Nanobody recognition of a bacterial TPM domain-containing protein

The target is a bacterial TPM domain-containing protein, possibly a single domain of it. Its site is a largely helical surface, with small nonpolar side chains among polar and charged ones.

Target sequence: MPEKLFSESDRGVIIAAIKAAERKTSGEIQVHIENHCSEDVMDRAAEVFETLKMHKTEERNAVLFYLAVEDHKFAVLGDIGINAVVPSDFWEKIKETMLFHFKKGEFTSGLSNAIEMSGKALQEHFPFENKGDINELPDEISFG

Starting nanobody: EVQLVESGGGLVQAGGSLRLSCVASGITISDRLMAWYRQPPGNERDWVATIVDDSTDYADSVKGRFTVSRDNAKNTLYLQMNSLEPEDTATYYCWDADLNIWGQGTLVTVSS

Predicted structure:
Amino acid sequence: MPEKLFSESDRGVIIAAIKAAERKTSGEIQVHIENHCSEDVMDRAAEVFETLKMHKTEERNAVLFYLAVEDHKFAVLGDIGINAVVPSDFWEKIKETMLFHFKKGEFTSGLSNAIEMSGKALQEHFPFENKGDINELPDEISFG
Amino acid sequence: EVQLVESGGGLVQAGGSLRLSCVASGITISDRLMAWYRQPPGNERDWVATIVDDSTDYADSVKGRFTVSRDNAKNTLYLQMNSLEPEDTATYYCWDADLNIWGQGTLVTVSS
């Protein structure tokens, strides 16, 4: 079960990181965790992105972190709005940070670091100014 | 060398208060994602509270009773624990997410 690969304690840290990042930006961050990915990981991530309706932000600035933990596959997928403004190597640097931790079994550190990196880019390009509460998308971890 | 050193644990009666400290060296803690965890005797570590920038979040079991904060000038993370219950008995750990480093822990024992 994907939920059993993350303790309830680890879920709390990841959700806190998402909340903290989203308070600073109009962008949205989602994490989707499942056990297996039998297809191309980017194709599966795109499918999850659509299922979670992440393309429906007004500025097209949602970011998905996808993990298939038992297959040791992961992907990071940004929508067209954030992709238009970040450096060409931005997602590669995030993936390198995630891989550095994941190879050591440090899933919580890898995810929280990647969320912080994405949050800084979202804050820089899509700053939160006069919005009240967020909630274009849920702040919960999605499990497949 | 990066180190996190917790202190402030001890024996306290139910209903009492304690303030835990985590002094960091080798890193500057401002704006970092840091957390408090606790490990009750014979159990796994449980998340207690997280701070990142000026945002905080708490486990349901401690909301309203515990407050995480930091003093950037002293490079120190705090956990203020009020209305302590025997179920709060645990070794409390400070954790830095970026480096995935832990302190040595400080024992809190809450007697009835």
């Amino acid at each position: 079960m994907p939920e059993k690969l993350f303790s309830e304690s680890d879920r709390g840290v990841i959700i806190a990181a998402i909340k903290a990042a989203e308070r600073k930006t109009s962008g949205e961050i989602q994490v989707h965790i499942e056990n297996h990915c039998s297809e191309d990981v980017m194709d599966r991530a795109a499918e999850v992105f659509e299922t979670l309706k992440m393309h429906k932000t007004e500025e097209r600035n949602a970011v998905l972190f996808y993990l298939a933990v038992e297959d040791h596959k992961f992907a990071v997928l940004g929508d067209i709005g954030i992709n238009a403004v970040v450096p060409s190597d931005f997602w590669e640097k995030i993936k390198e940070t995630m891989l550095f931790h994941f190879k050591k079994g440090e899933f919580t550190s890898g995810l929280s670091n990647a969320i912080e990196m994405s949050g800084k880019a979202l804050q820089e390009h899509f700053p939160f100014e006069n919005k009240g509460d967020i909630n274009e998308l849920p702040d919960e971890i999605s499990f497949g | 060398e990066v180190q996190l050193v917790e202190s402030g644990g001890g024996l306290v009666q139910a209903g009492g208060s304690l303030r835990l400290s985590c002094v960091a060296s080798g890193i500057t803690i401002s704006d970092r994602l840091m957390a408090w965890y606790r490990q009750p005797p014979g159990n796994e570590r449980d998340w207690v509270a997280t701070i990142v920038d000026d945002s905080t979040d708490y486990a349901d079991s401690v909301k309203g009773r515990f407050t995480v904060s930091r003093d950037n000038a002293k490079n120190t993370l705090y956990l203020q624990m009020n209305s302590l219950e025997p179920e709060d008995t645990a070794t409390y750990y400070c954790w830095d997410a970026d480096l995935n480093i832990w302190g040595q822990g400080t024992l809190v024992t809450v007697s009835s």

In the starting design, binder L33, Y37, W47, T50, V52 and W95 cover a patch formed by target G12, V13, A16, A17 and A20. CDR2 also meets target K19, R23 and K24, while CDR3 reaches E106 and S109. All structures and binding changes here are computed, not measured. Each design is built on, and compared with, the best so far, called the template.

1. D98Q and N100I alter CDR3, where D98 grazes target H101 and N113, and N100 hydrogen-bonds to target E106 and S109. The replacements leave the predicted hold far looser than the template's. No reliable pose emerges, but isoleucine's inability to form side-chain hydrogen bonds may contribute.

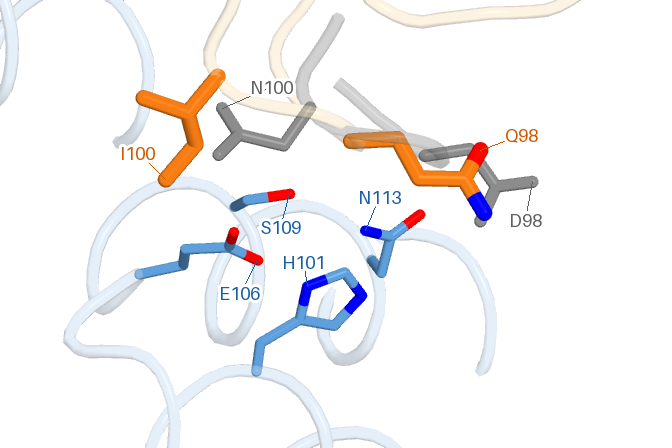
D98Q and N100I near target H101, E106, S109 and N113, with old side chains gray, new ones orange and target residues blue. Dashes in these pictures mark polar contacts in a single prediction; the text follows the consensus of the predictions, so the two can differ.

2. V52W enlarges a CDR2 residue resting on target A20, and N100T shortens the partner of target E106 and S109. The mutant is expected to bind far less avidly than the template. Its placement is uncertain; tryptophan may be too bulky where valine already reaches the helix.

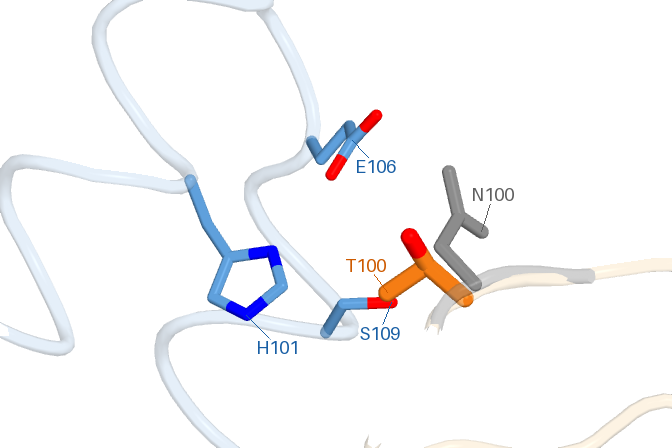
N100T, laid onto the earlier design's pose, near target H101, E106 and S109.

3. T50N, D53W and A97L change residues that, respectively, touch target A16, form a salt bridge with K24 and hydrogen-bond through the backbone to S109. The predicted effect on binding is strongly negative. Without a dependable pose, crowding and lost charge pairing remain possible causes that cannot be separated.

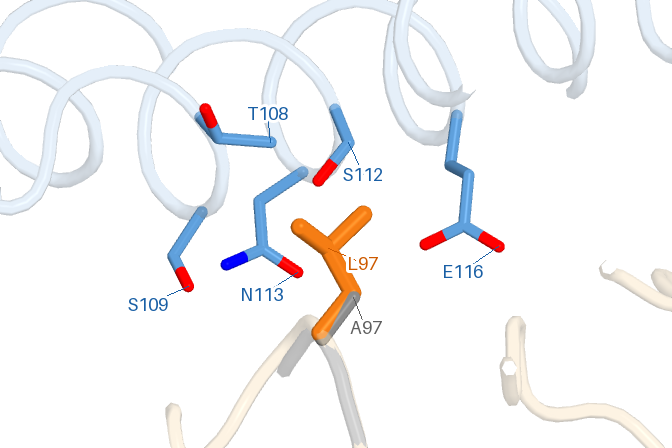
A97L, laid onto the earlier design's pose, near target T108, S109, S112, N113 and E116.

4. A97S, D98R and N100S revise CDR3, where A97 bonds to target S109, D98 brushes H101 and N113, and N100 bonds to E106 and S109. The computed verdict is favorable, and this design becomes the template. S97 adds a backbone hydrogen bond to target N113. R98 lies against N113, makes a backbone bond to H101 and forms a salt bridge with E116, although target K120 brings a like charge close. S100 keeps the bond to S109. The additions plausibly outweigh the lost hydrogen bond to E106 and the lost bridge from binder D53 to K24.

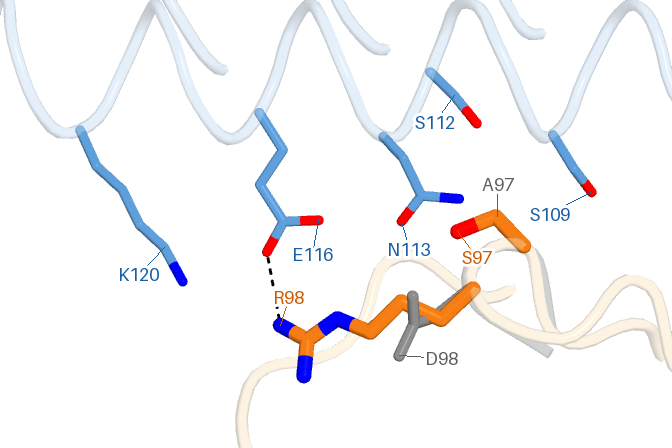
D98R and A97S near target S109, S112, N113, E116 and K120.

5. L33R replaces a CDR1 leucine lying on target A17, and S97Y enlarges the residue whose backbone bonds to target S109 and N113. The predicted outcome against the template is a large loss. No pose can be trusted, but a charge on the nonpolar patch and a ring close to the helix could each be costly.

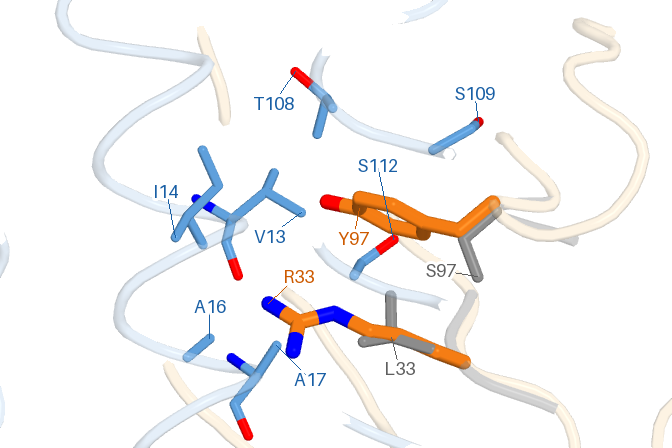
S97Y and L33R, laid onto the earlier design's pose, near target V13, A17, S109 and S112.

6. S55T adds a methyl group to a serine that touches target A20 and hydrogen-bonds to R23, while R98Q neutralizes the partner of target E116. The computed call is roughly unchanged binding, and the template stays. T55 keeps the serine's contacts and also leans on R23. Q98 loses the salt bridge but escapes repulsion from K120 and adds a backbone bond to N113, while binder S97 bonds to target S112. Gains and losses may cancel.

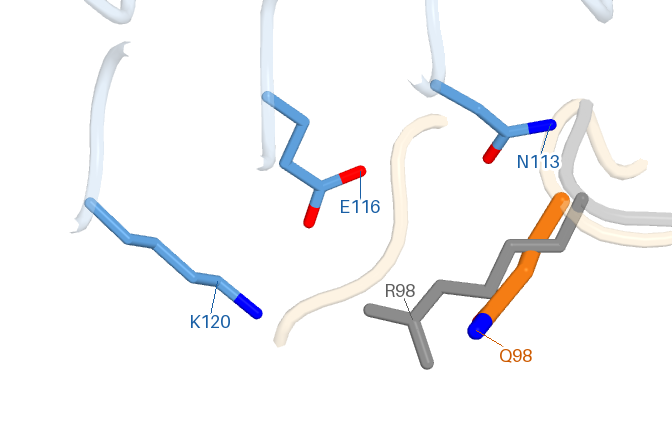
R98Q near target N113, E116 and K120.

7. V52A trims the valine on target A20, D54L removes an acid now paired with target K24, and L99Y changes a residue skimming target H101 and E106. Together they leave the modelled hold much looser. All three new side chains make only glancing contact. Binder D53 takes over K24 and Y37 meets target S9, but D57 and R98 lose packing and S100 loses its bond to S109, suggesting a widespread loosening.

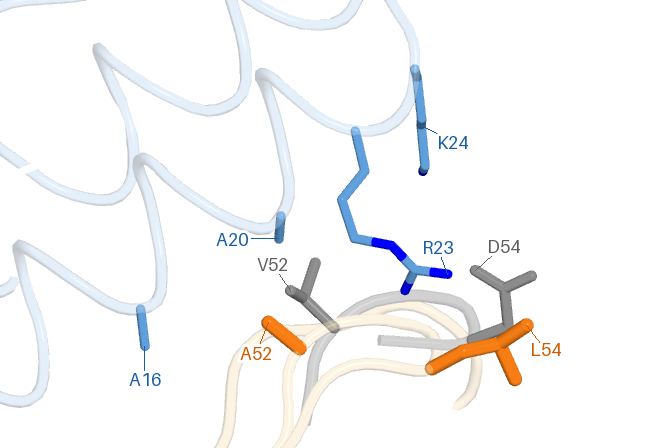
V52A and D54L near target A16, A20, R23 and K24.

8. D53E lengthens an acid with no steady partner, and S55V replaces the serine contacting target A20 and R23. This mutant is predicted to bind more avidly and becomes the template. V55 gives up the hydrogen bond but rests on K19 and A20; binder L33 gains target V13, and D57 slips off A16. Since E53 remains unengaged, valine's fit against alanine and the lysine's hydrocarbon stem is the likelier cause, though it is not tested alone.

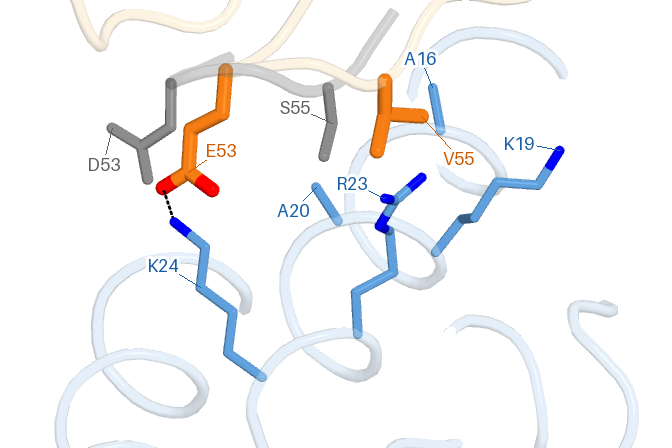
S55V and D53E near target A16, K19, A20, R23 and K24.

9. A35L enlarges a residue without lasting target contact, and S97L changes the serine bonded to target S109 and N113. The computed effect is sharply negative. The complex has no well-defined arrangement; leucine might crowd the interface at 97 or disturb the nanobody's own packing at 35.

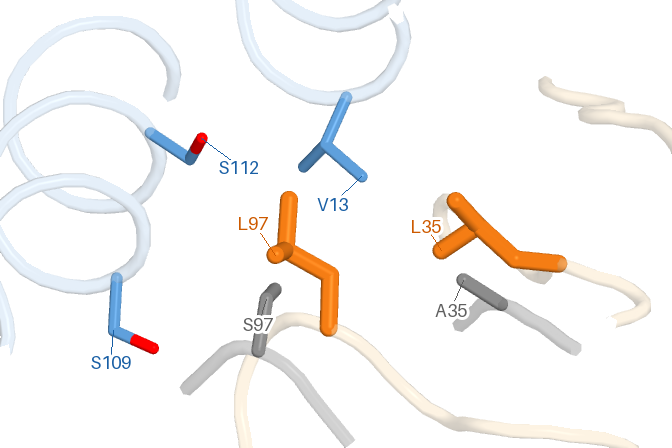
S97L and A35L near target V13, S109 and S112.

10. A35V, L99W and S100R all add bulk. A35 has no steady partner, L99 grazes target H101, and S100 touches target E106 and bonds to S109. The predicted verdict is strongly unfavorable. No reliable pose is available to show why.

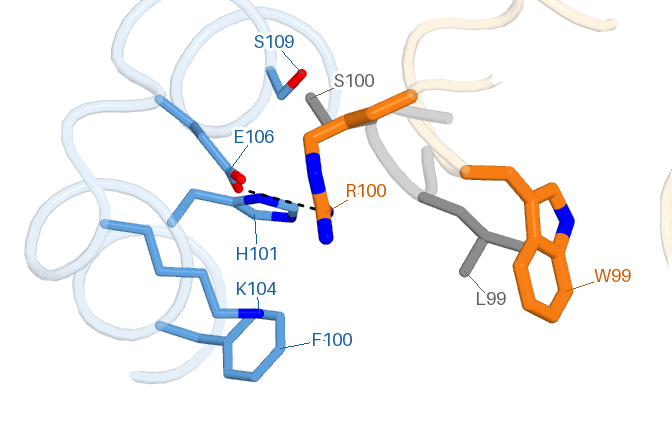
S100R and L99W near target F100, H101, K104, E106 and S109.

11. L33I reshapes the side chain on target V13 and A17, and S100G removes the one meeting target E106 and S109. Relative to the template, the modelled outcome is a loss. I33 trades V13 for S112, and G100 retains only faint contact. Binder S97 gains a hydrogen bond to target S112, apparently too little to repay the lost packing and hydroxyl.

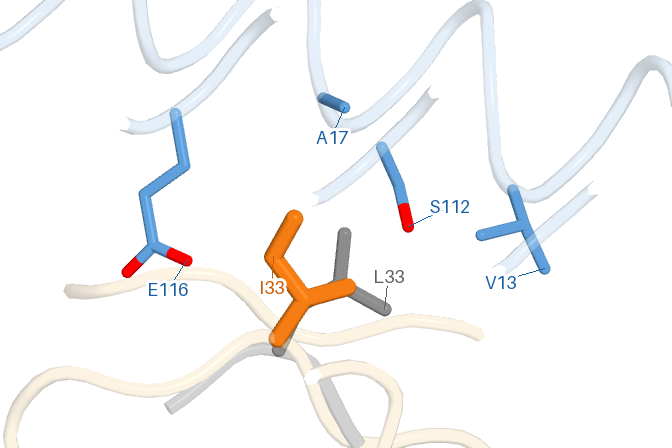
L33I near target V13, A17, S112 and E116.

12. T50M lengthens the residue against target A16, and L99I alters the one brushing target H101. Binding is predicted to be greatly weakened. The pose is unresolved, but methionine may not fit a space that threonine already fills.

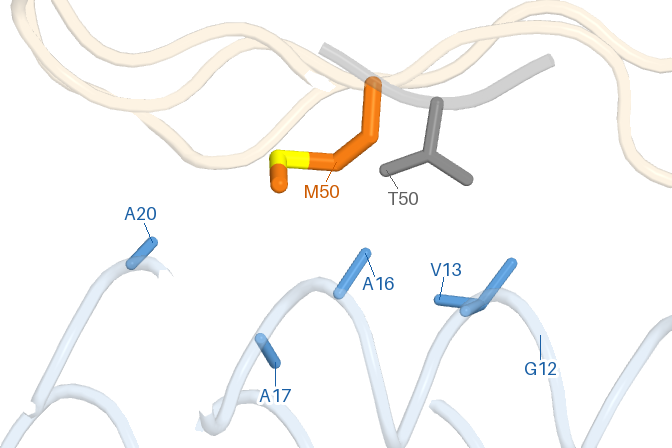
T50M near target G12, V13, A16, A17 and A20.

13. S97E, R98S and L99I replace the serine bonded to target S109 and N113, the arginine paired with E116 and the leucine near H101. They leave the predicted hold far looser. E97 hydrogen-bonds to S109, S112 and N113, yet brings negative charge near E116 just as S98 abandons the salt bridge. Extra hydrogen bonds seemingly cannot offset the poorer charge match.

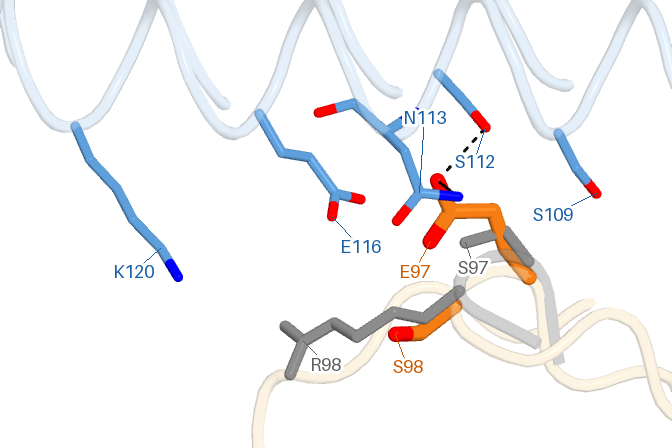
S97E and R98S near target S109, S112, N113, E116 and K120.

14. T28I changes a CDR1 residue with no steady contact, and D57E extends an acid that only skims target I15 and A16. The mutant is expected to bind more avidly and becomes the template. E57 lies along A16 and K19 and forms a salt bridge with the lysine. Binder V52 and V55 also gain A16, and S97 bonds to target S112. I28 stays unengaged, so glutamate's longer reach is the probable explanation.

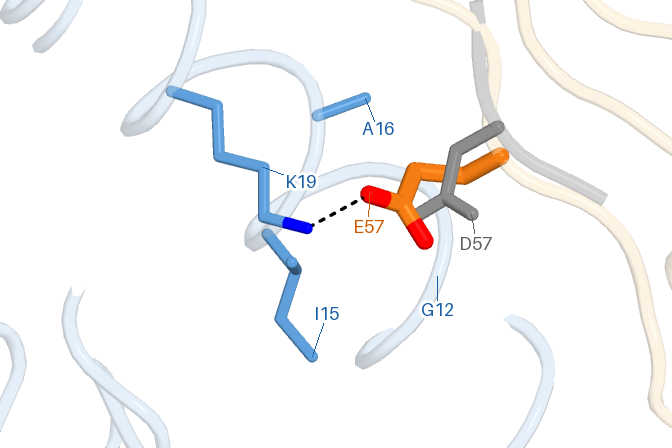
D57E near target G12, I15, A16 and K19.

15. V55T puts a hydroxyl where valine meets target A16, K19, A20 and R23, and E57D shortens the acid on A16 and K19. The predicted effect is negative. The salt bridge survives, but binder positions 52, 55 and 57 all lose A16, and T55 loses R23. This suggests that packing matters here beyond charge pairing alone.

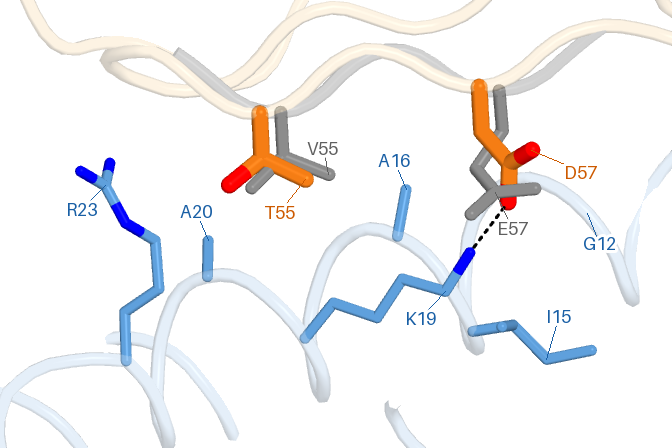
V55T and E57D near target A16, K19, A20 and R23.

16. T50I and S97L put larger, nonpolar side chains in place of the threonine on target A16 and the serine bonded to target S109 and S112. The computed verdict is strongly unfavorable. No dependable pose results, as in the other designs that replace T50 or put leucine at 97, suggesting narrow tolerances at one or both positions.

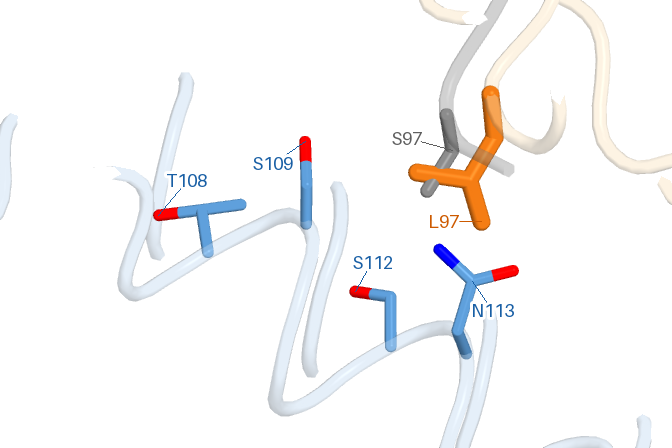
S97L near target T108, S109, S112 and N113.

The best overall is design 14, which carries T28I, D53E, S55V, D57E, A97S, D98R and N100S. It is predicted to bind far better than the starting nanobody, with a confidently modelled interface.

Final nanobody: EVQLVESGGGLVQAGGSLRLSCVASGIIISDRLMAWYRQPPGNERDWVATIVEDVTEYADSVKGRFTVSRDNAKNTLYLQMNSLEPEDTATYYCWDSRLSIWGQGTLVTVSS

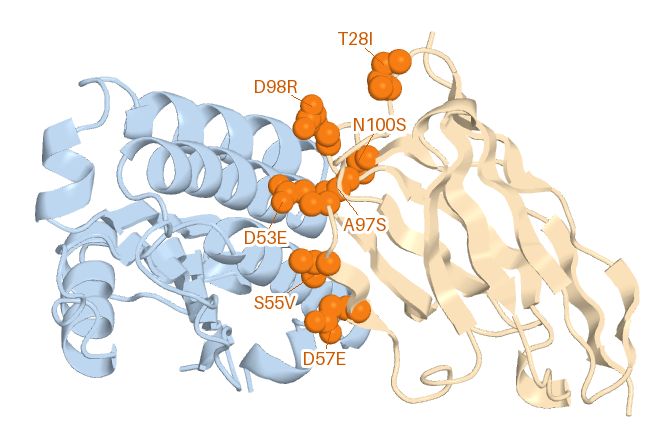
The final complex, with the target pale blue, the binder pale orange and side chains that differ from the start as orange spheres.

The predictions favor close packing over the target's small nonpolar residues. Binder L33 covers V13 and A17, while compact T50, V52 and V55 gather around A16 and A20. Binder W47 and W95, never varied, contact target S9 and G12, and V13 and T108, respectively. At the basic edge, acids are favored: binder D54 pairs with R23, and E57 is long enough both to pair with K19 and to rest on A16.

In CDR3, the predictions favor serines at 97 and 100, hydrogen-bonding around target S109 and S112. R98 pairs with target E116, although glutamine does about as well when accompanied by S55T. They disfavor designs with bulk or negative charge at 97, arginine at 33, a replacement for T50, a much larger or smaller residue at 52, or isoleucine, threonine, arginine or glycine at 100. Because every design combines replacements, these preferences for individual positions remain inferences.